The target was a DUF3887 domain-containing protein from Cytophagales.

Target sequence: MKKLLLPFLLFSSMATFAQSEPQRIIDEFFYRYKYKTPDEAVDYLFGTNKYMAKSTEQVENVKYKLNSAITLMGKYYGYDPLRKKTAGENLVIYTFLVRYDRQPIRFNFTFYKANDQWVIFHYSFDDSIAEELKEATKITSLKDNLDR

Starting binder: DDFEDGELSLEELEELERYLENYLKELEEELKSTKDEEEKEIARAMMNFAEGFLAIVREEIEKLERRKQ

Folding the sequences together gives this model.
């Protein structure tokens, strides 16, 4: 007597090729920023790139600059998406508005995918919200200025 | 989630290209000036990474320039 078992598909190989998406990395960064420290958020972020994680002087400089920038901002309230700009399939830049009591700060994340994994390449911040408002209303104006 | 989506412009890609070129120059100078073998190895690894990234940025620039015909 033979038992017939229906074949079933194993999907394990698809699950094993899951990669960290830039938005997941950014969400974890802001989770650590809020519930741990900004320093730990920066360490997590650069830890996604094994080459940059080893550049401890560069990482410590980013932490110093960030802590200096936020010292007088008051309470942190969260982050809002602003821009997501891509080039092909391997390069993306994300921009966020980060809200504080005193003023917002713009956070910029540049991700690069060399093969099949996204890693951080560049993280920066600035208080250029006036510049963002100008760019949102003046994209055509920038082109017009260049054509003069 | 509610991003203003788009493609990087030629101008933005060229700015990134200049940034990477300057970054590579800084790494090359650090490689020449440091005596610590571990720091040299890190600088070489960073240069290899940045060169790969620069090649991709240049490829995307070429794609955009071909579209301008």
């Amino acid at each position: 007597m033979k038992k017939l078992l229906l074949p079933f598909l194993l999907f394990s190989s698809m699950a094993t090729f899951a990669q960290s998406e830039p938005q997941r990395i950014i969400d974890e960064f802001f989770y650590r920023y809020k519930y741990k420290t900004p320093d730990e958020a920066v360490d997590y972020l650069f830890g996604t790139n094994k080459y940059m994680a080893k550049s401890t002087e560069q990482v410590e400089n980013v932490k110093y600059k960030l802590n200096s920038a936020i010292t007088l901002m008051g309470k942190y309230y969260g982050y809002d998406p602003l821009r997501k700009k891509t080039a092909g399939e391997n390069l993306v830049i994300y921009t966020f508005l980060v809200r504080y009591d005193r003023q917002p700060i713009r956070f910029n994340f540049t991700f690069y995918k060399a093969n099949d994994q996204w890693v951080i390449f560049h993280y920066s911040f600035d208080d250029s919200i006036a510049e963002e408002l100008k760019e949102a209303t003046k994209i055509t104006s920038l082109k017009d200025n260049l054509d003069r | 989630d509610d991003f203003e989506d788009g493609e990087l412009s030629l101008e933005e890609l060229e700015e990134l290209e200049r940034y990477l070129e300057n970054y590579l120059k800084e790494l090359e100078e650090e490689l020449k000036s440091t005596k610590d073998e571990e720091e040299k190895e890190i600088a070489r690894a960073m240069m290899n990474f940045a060169e790969g990234f620069l090649a991709i940025v240049r490829e995307e620039i070429e794609k955009l320039e071909r579209r301008k015909q």

All structures and outcomes here were computed rather than measured, with each change in binding reflecting how a prediction model rated that variant's interface.

## Step 1: L8I

Binder loop residue L8, mutated here to isoleucine, lay against target K85, T86, A87, L91 and I93 and shared a backbone hydrogen bond with T86. The modelled interface held steady, so the starting design remained the reference, the best design so far. Isoleucine kept the same contacts, as might be expected of a similarly sized hydrophobic residue.

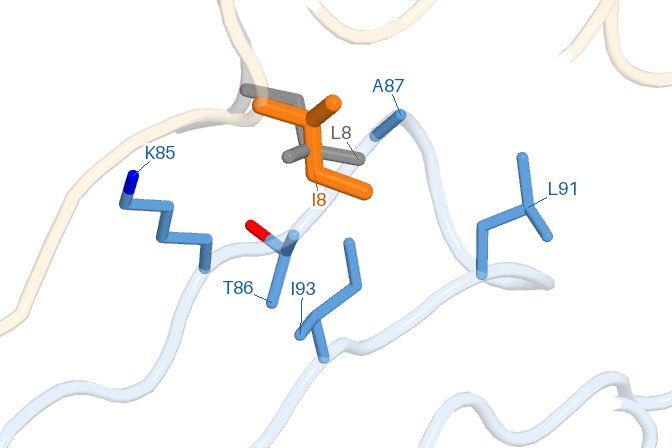
L8I beside target K85, T86, A87, L91 and I93, with the old side chain gray, the new one orange and target residues blue. Each close-up shows one of several predicted models, with close polar atoms joined by dashes; a bond that most other predictions lack is treated as absent in the text.

## Step 2: Y19Q

In the binder's first helix, glutamine replaced Y19, which touched target F121 and hydrogen-bonded to H122. Little changed in the modelled interface's rating, and the mutation was set aside. Q19 made no stable target contact, suggesting that the tyrosine's contacts brought little net benefit.

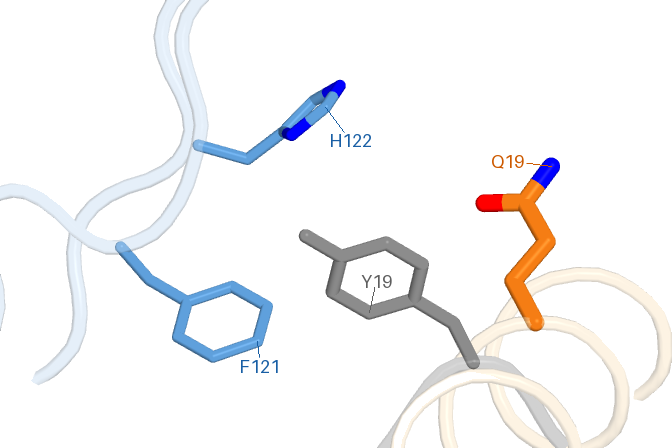
Y19Q with target F121 and H122.

## Step 3: F3D and L8I

This step combined L8I with aspartate in place of binder F3, a loop residue resting on target P81, R83, K84, Y94 and F96. The modelled interface deteriorated, and the pair was dropped. The binder could no longer be placed reliably. Since L8I alone had been neutral, F3D was the likelier cause.

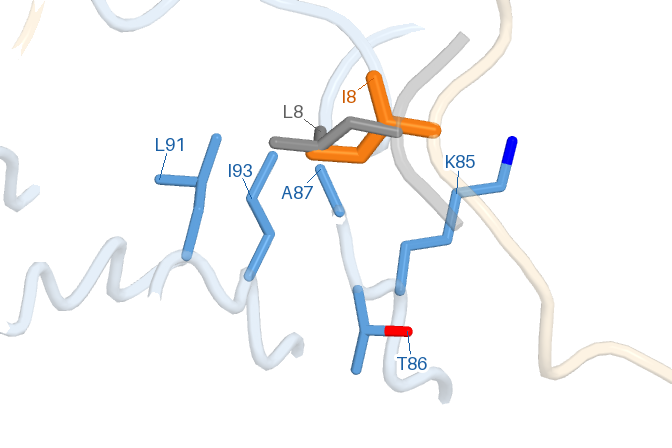
The L8I mutation of this pair, with target K85, T86, A87, L91 and I93.

## Step 4: D1S

The binder's first residue, D1, had no lasting contact with the target and was changed to serine. The modelled interface neither improved nor deteriorated, and the reference stood. S1 also found no partner, probably explaining why removing the charge mattered so little.

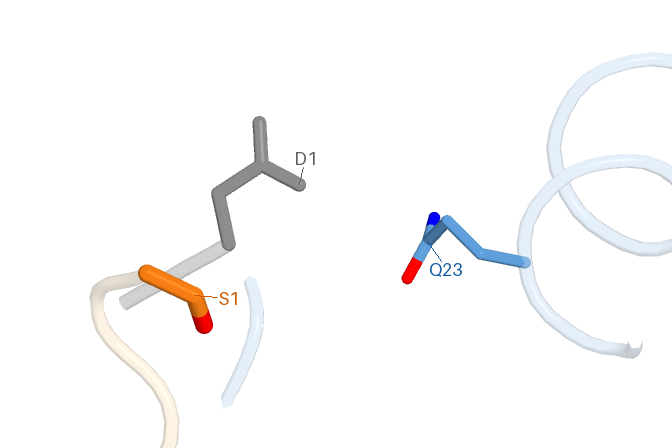
D1S with target Q23.

## Step 5: D2W

Tryptophan replaced binder loop residue D2, which only grazed target P81. This left the modelled interface about level, and it was not kept. W2 spread over target P81, L82, R83, K84, Y94 and F96, while binder F3 lost P81, R83 and K84 and gained L82. The two rings apparently competed for one patch.

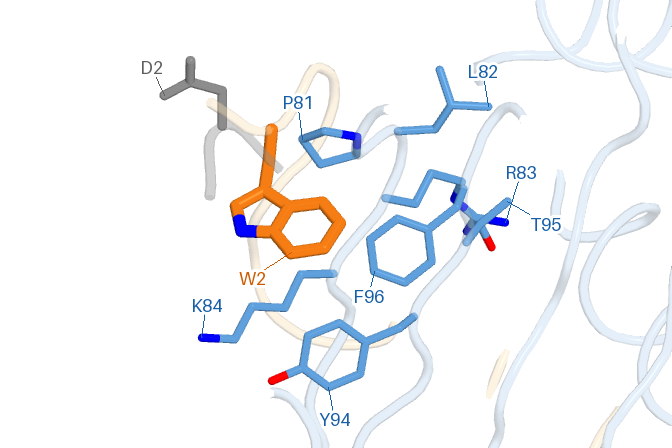
D2W with target P81 to K84, Y94 and F96.

## Step 6: F3D

Aspartate alone now replaced the binder's F3, whose ring lay on the target patch around Y94 and F96. The modelled interface deteriorated, so F3 stayed. Again no reliable binding arrangement emerged. A short, charged side chain was presumably a poor substitute on a surface of aromatic rings, proline and the hydrocarbon stems of basic residues.

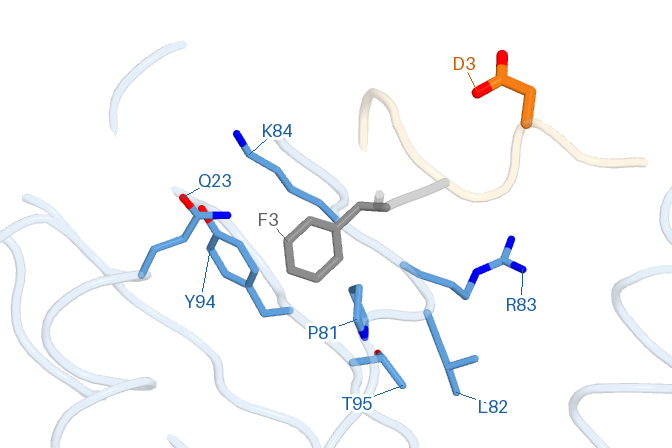
F3D laid onto the reference pose, with target P81 to K84 and Y94.

## Step 7: G6E

G6, in the binder's short strand, hydrogen-bonded to the backbone of target K84 and T86. With glutamate there, the modelled interface fared about the same, and glycine was retained. E6 preserved the strand pairing and added salt bridges to target R83 and K85. Such charge pairs may barely repay the cost of shedding water.

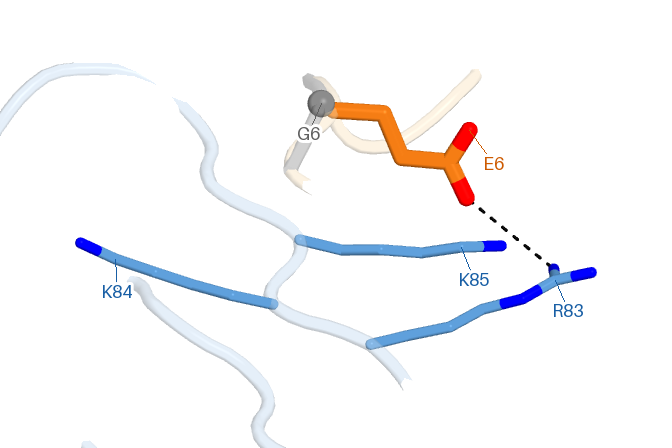
G6E with target R83, K84 and K85.

## Step 8: D1S and I56T

D1S, at the binder's free end, was paired with threonine in place of I56, a second-helix residue touching target N90 and Y112. The modelled interface improved, and this variant became the reference. S1 still touched nothing consistently. T56 packed against target Y112 and hydrogen-bonded to it, and the backbone of binder G52 gained a bond to the same tyrosine. Because D1S alone had been neutral, the gain probably came from giving that tyrosine polar partners.

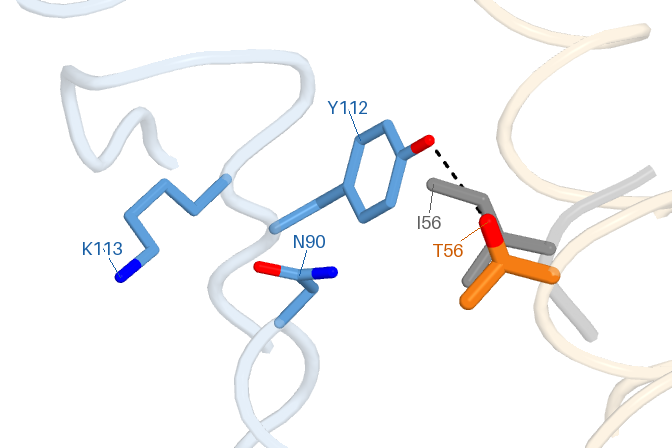
I56T with target N90, Y112 and K113.

## Step 9: E60Y

Further along the second helix, tyrosine replaced binder E60, which touched target A87 and hydrogen-bonded to the G88 backbone. No clear change in the modelled interface's rating followed, and E60 stayed. Y60 lay on target A87 and G88, bonding to the A87 backbone and to N90, but binder L8 lost its contact with A87. The exchange seemed roughly even.

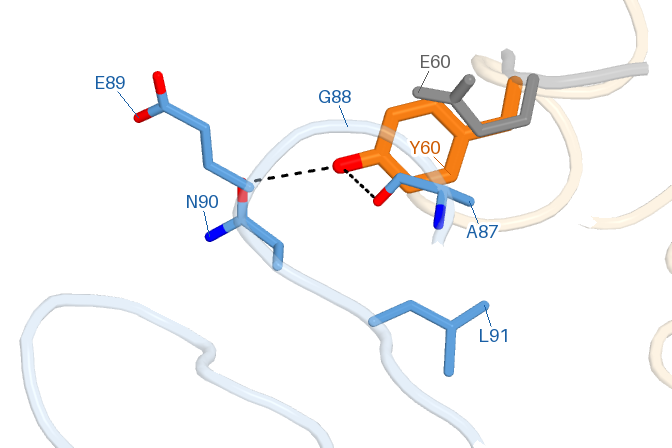
E60Y with target A87 to L91.

## Step 10: M46R

Binder M46, a second-helix residue leaning on target loop residues Y51 and M52, became arginine. The mutation improved the modelled interface and was carried forward. R46 stayed against target Y51 and hydrogen-bonded to its backbone, although binder Y19 lost its bond to target H122. Arginine may have suited this loop by offering both a long stem for packing and a polar tip.

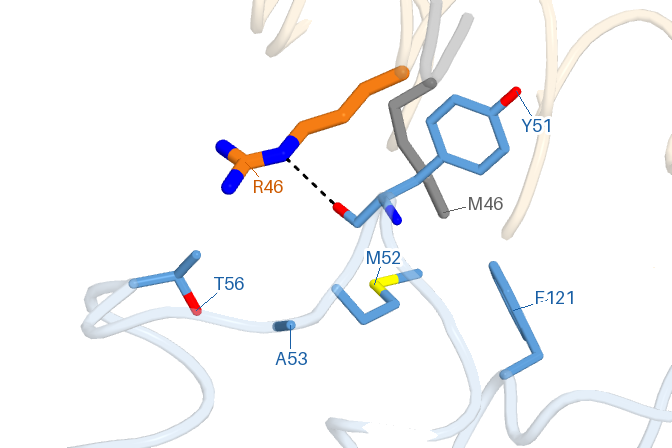
M46R with target Y51, M52 and A53.

## Step 11: Y23N

In the reference, Y23 of the binder's first helix touched target F121. When it became asparagine, the modelled interface deteriorated, and the mutation was discarded. N23 had no stable target contact, and binder R46 lost its bond to the target Y51 backbone. Asparagine was probably too short to bridge the gap.

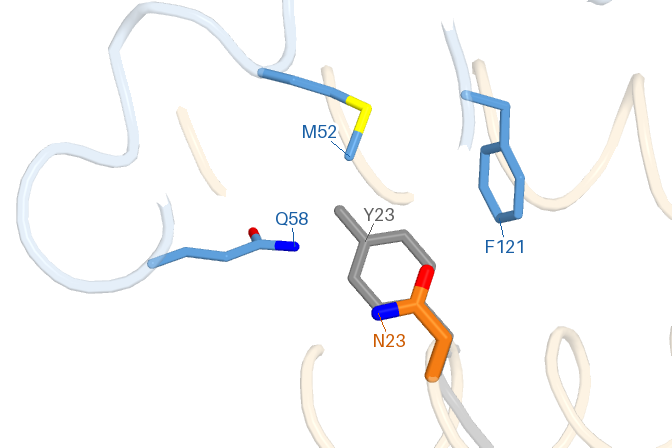
Y23N with target M52, Q58 and F121.

## Step 12: F53L and V57Y

Two residues of the binder's second helix changed together: F53, which sat against target L91, Y112 and F121, and V57, which just brushed L91. The modelled interface deteriorated sharply, and neither mutation was kept. L53 retained target Y112 and F121. Binder Y57 and T56 now met target L91, while binder L8 and L16 lost it, and binder E4 lost its salt bridge to target R83. The bulky tyrosine may have crowded its neighbours, though neither mutation was tested alone.

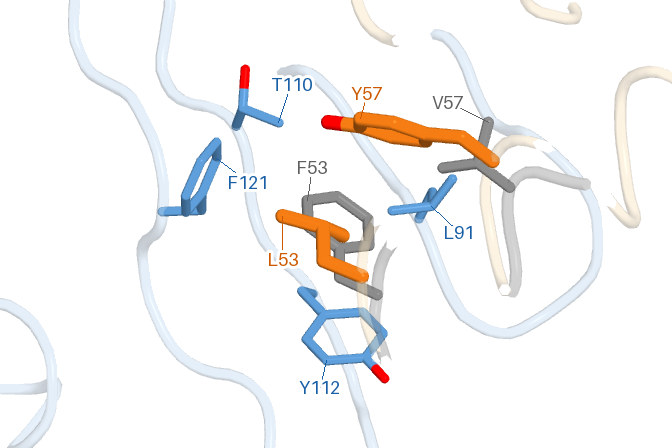
F53L and V57Y with target L91, T110, Y112 and F121.

## Step 13: E29R and F53V

Arginine replaced binder E29, a first-helix residue without a stable target contact, while valine replaced F53 against target L91, Y112 and F121. Together they improved the modelled interface, giving a new reference. R29 had no steady partner at this stage, and V53 kept target Y112 and F121 as binder T56 picked up target L91. The first helix also changed partners: binder L16 moved from target L91 to T110, and binder Y19 and Y23 left target F121. A smaller residue at position 53 may have let the helices resettle, but the credit could not be divided between the mutations.

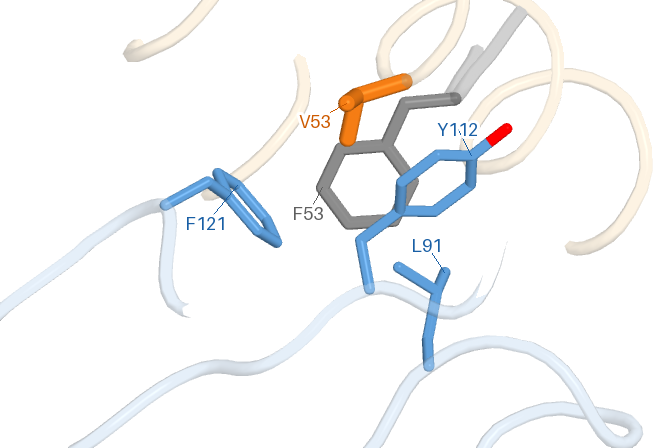
F53V with target L91, Y112 and F121.

## Step 14: Y19F

Binder Y19 by now touched target Q58 and H122 and hydrogen-bonded to Q58. On removal of its hydroxyl, the modelled interface improved, and Y19F joined the reference. F19 kept both neighbours and also reached target M52 and F121. The less polar ring probably settled more easily among these hydrophobic residues, offering packing that glutamine had not supplied in step 2.

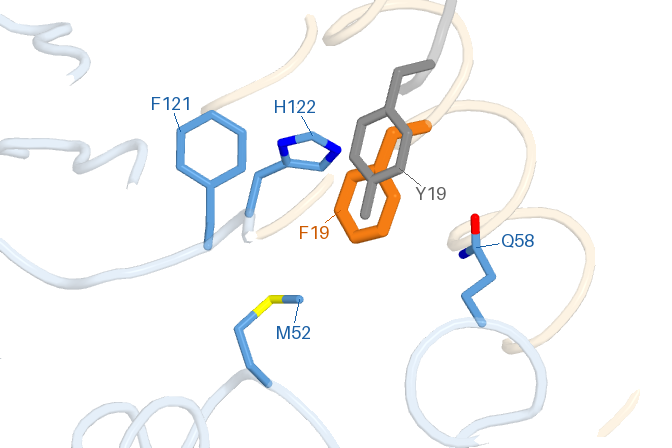
Y19F with target M52, Q58, F121 and H122.

## Step 15: Y23W and F49L

Tryptophan replaced binder Y23, which touched target M52 and T56 and bonded to the Y51 and A53 backbones. Leucine replaced binder F49, which reached from the second helix to target Y51, M52, Y112, V119 and F121. A large deterioration of the modelled interface followed, and the reference was unchanged. W23 lay on target M52 and F121 without the hydrogen bonds, while L49 lost target Y51 and V119. Either loss, or both, could have been responsible.

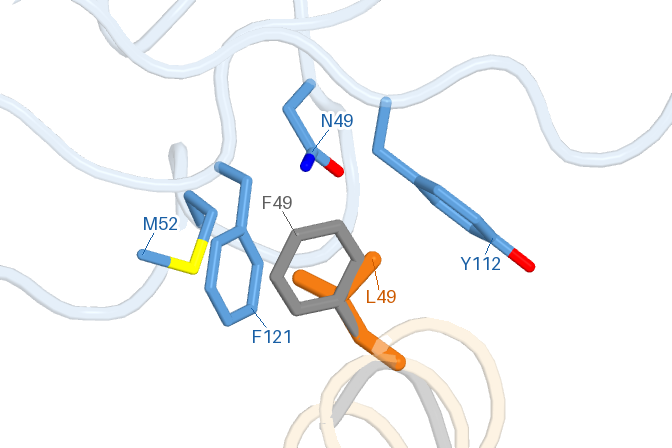
F49L, with the old binder laid onto the new pose, beside target N49, M52, Y112 and F121.

## Step 16: L8I

Isoleucine was tried again at binder L8, which still touched target K85, T86, A87 and I93 but no longer L91. This time the modelled interface improved, and the mutation was kept. I8 preserved those contacts and the backbone bond to target T86 while adding L91 and V92, and binder E12 gained contact with target I93. Earlier mutations had apparently left room for isoleucine to fill, whereas in step 1 it had merely duplicated leucine's contacts.

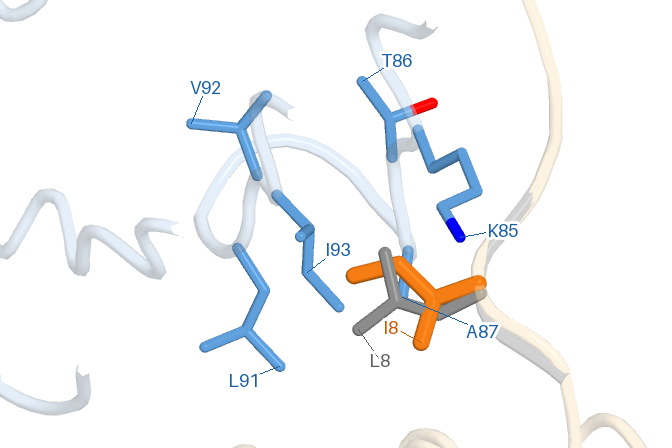
L8I with target K85, T86, A87, L91, V92 and I93.

## The final design

The step 16 variant was the best overall: SDFEDGEISLEELEELERFLENYLKELERELKSTKDEEEKEIARARMNFAEGVLATVREEIEKLERRKQ

It carried D1S, L8I, Y19F, E29R, M46R, F53V and I56T, and its modelled interface was confidently predicted and greatly improved over the start. In this complex, binder R29 formed a salt bridge with target E57, while binder R46 lay against target Y51 and K54 without its earlier hydrogen bond.

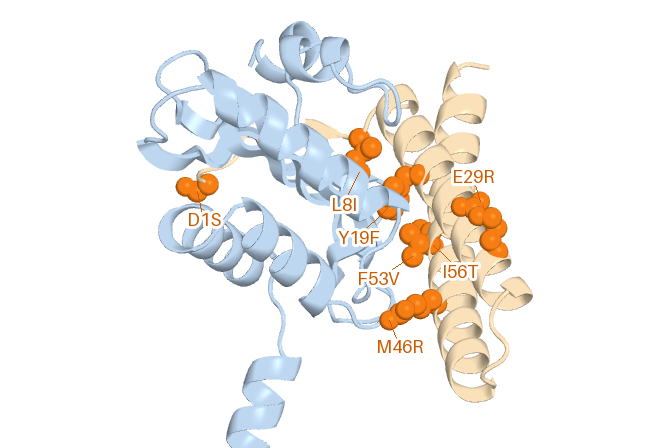
The final complex, with the target pale blue, the binder pale orange and side chains that differ from the start as orange spheres.

## What the predictions favored

Along the target's strand, the predictions favored an aromatic anchor at binder position 3, backbone pairing through positions 4, 6 and 8, and, in the later design, isoleucine at 8. The target surface around M52, Y112 and F121 was best covered by binder phenylalanines at 19 and 49, tyrosine at 23 and a compact valine at 53, although that valine was only tested alongside E29R. Side chains combining packing with polarity did well nearby: binder R46 by target Y51, and binder T56 by target Y112.

The predictions disfavored aspartate at binder position 3, asparagine at 23, and the pairs F53L with V57Y and Y23W with F49L. Extra contacts at 2, 6 and 60 brought no predicted gain, though L8I showed that a neutral mutation could become useful once its surroundings changed.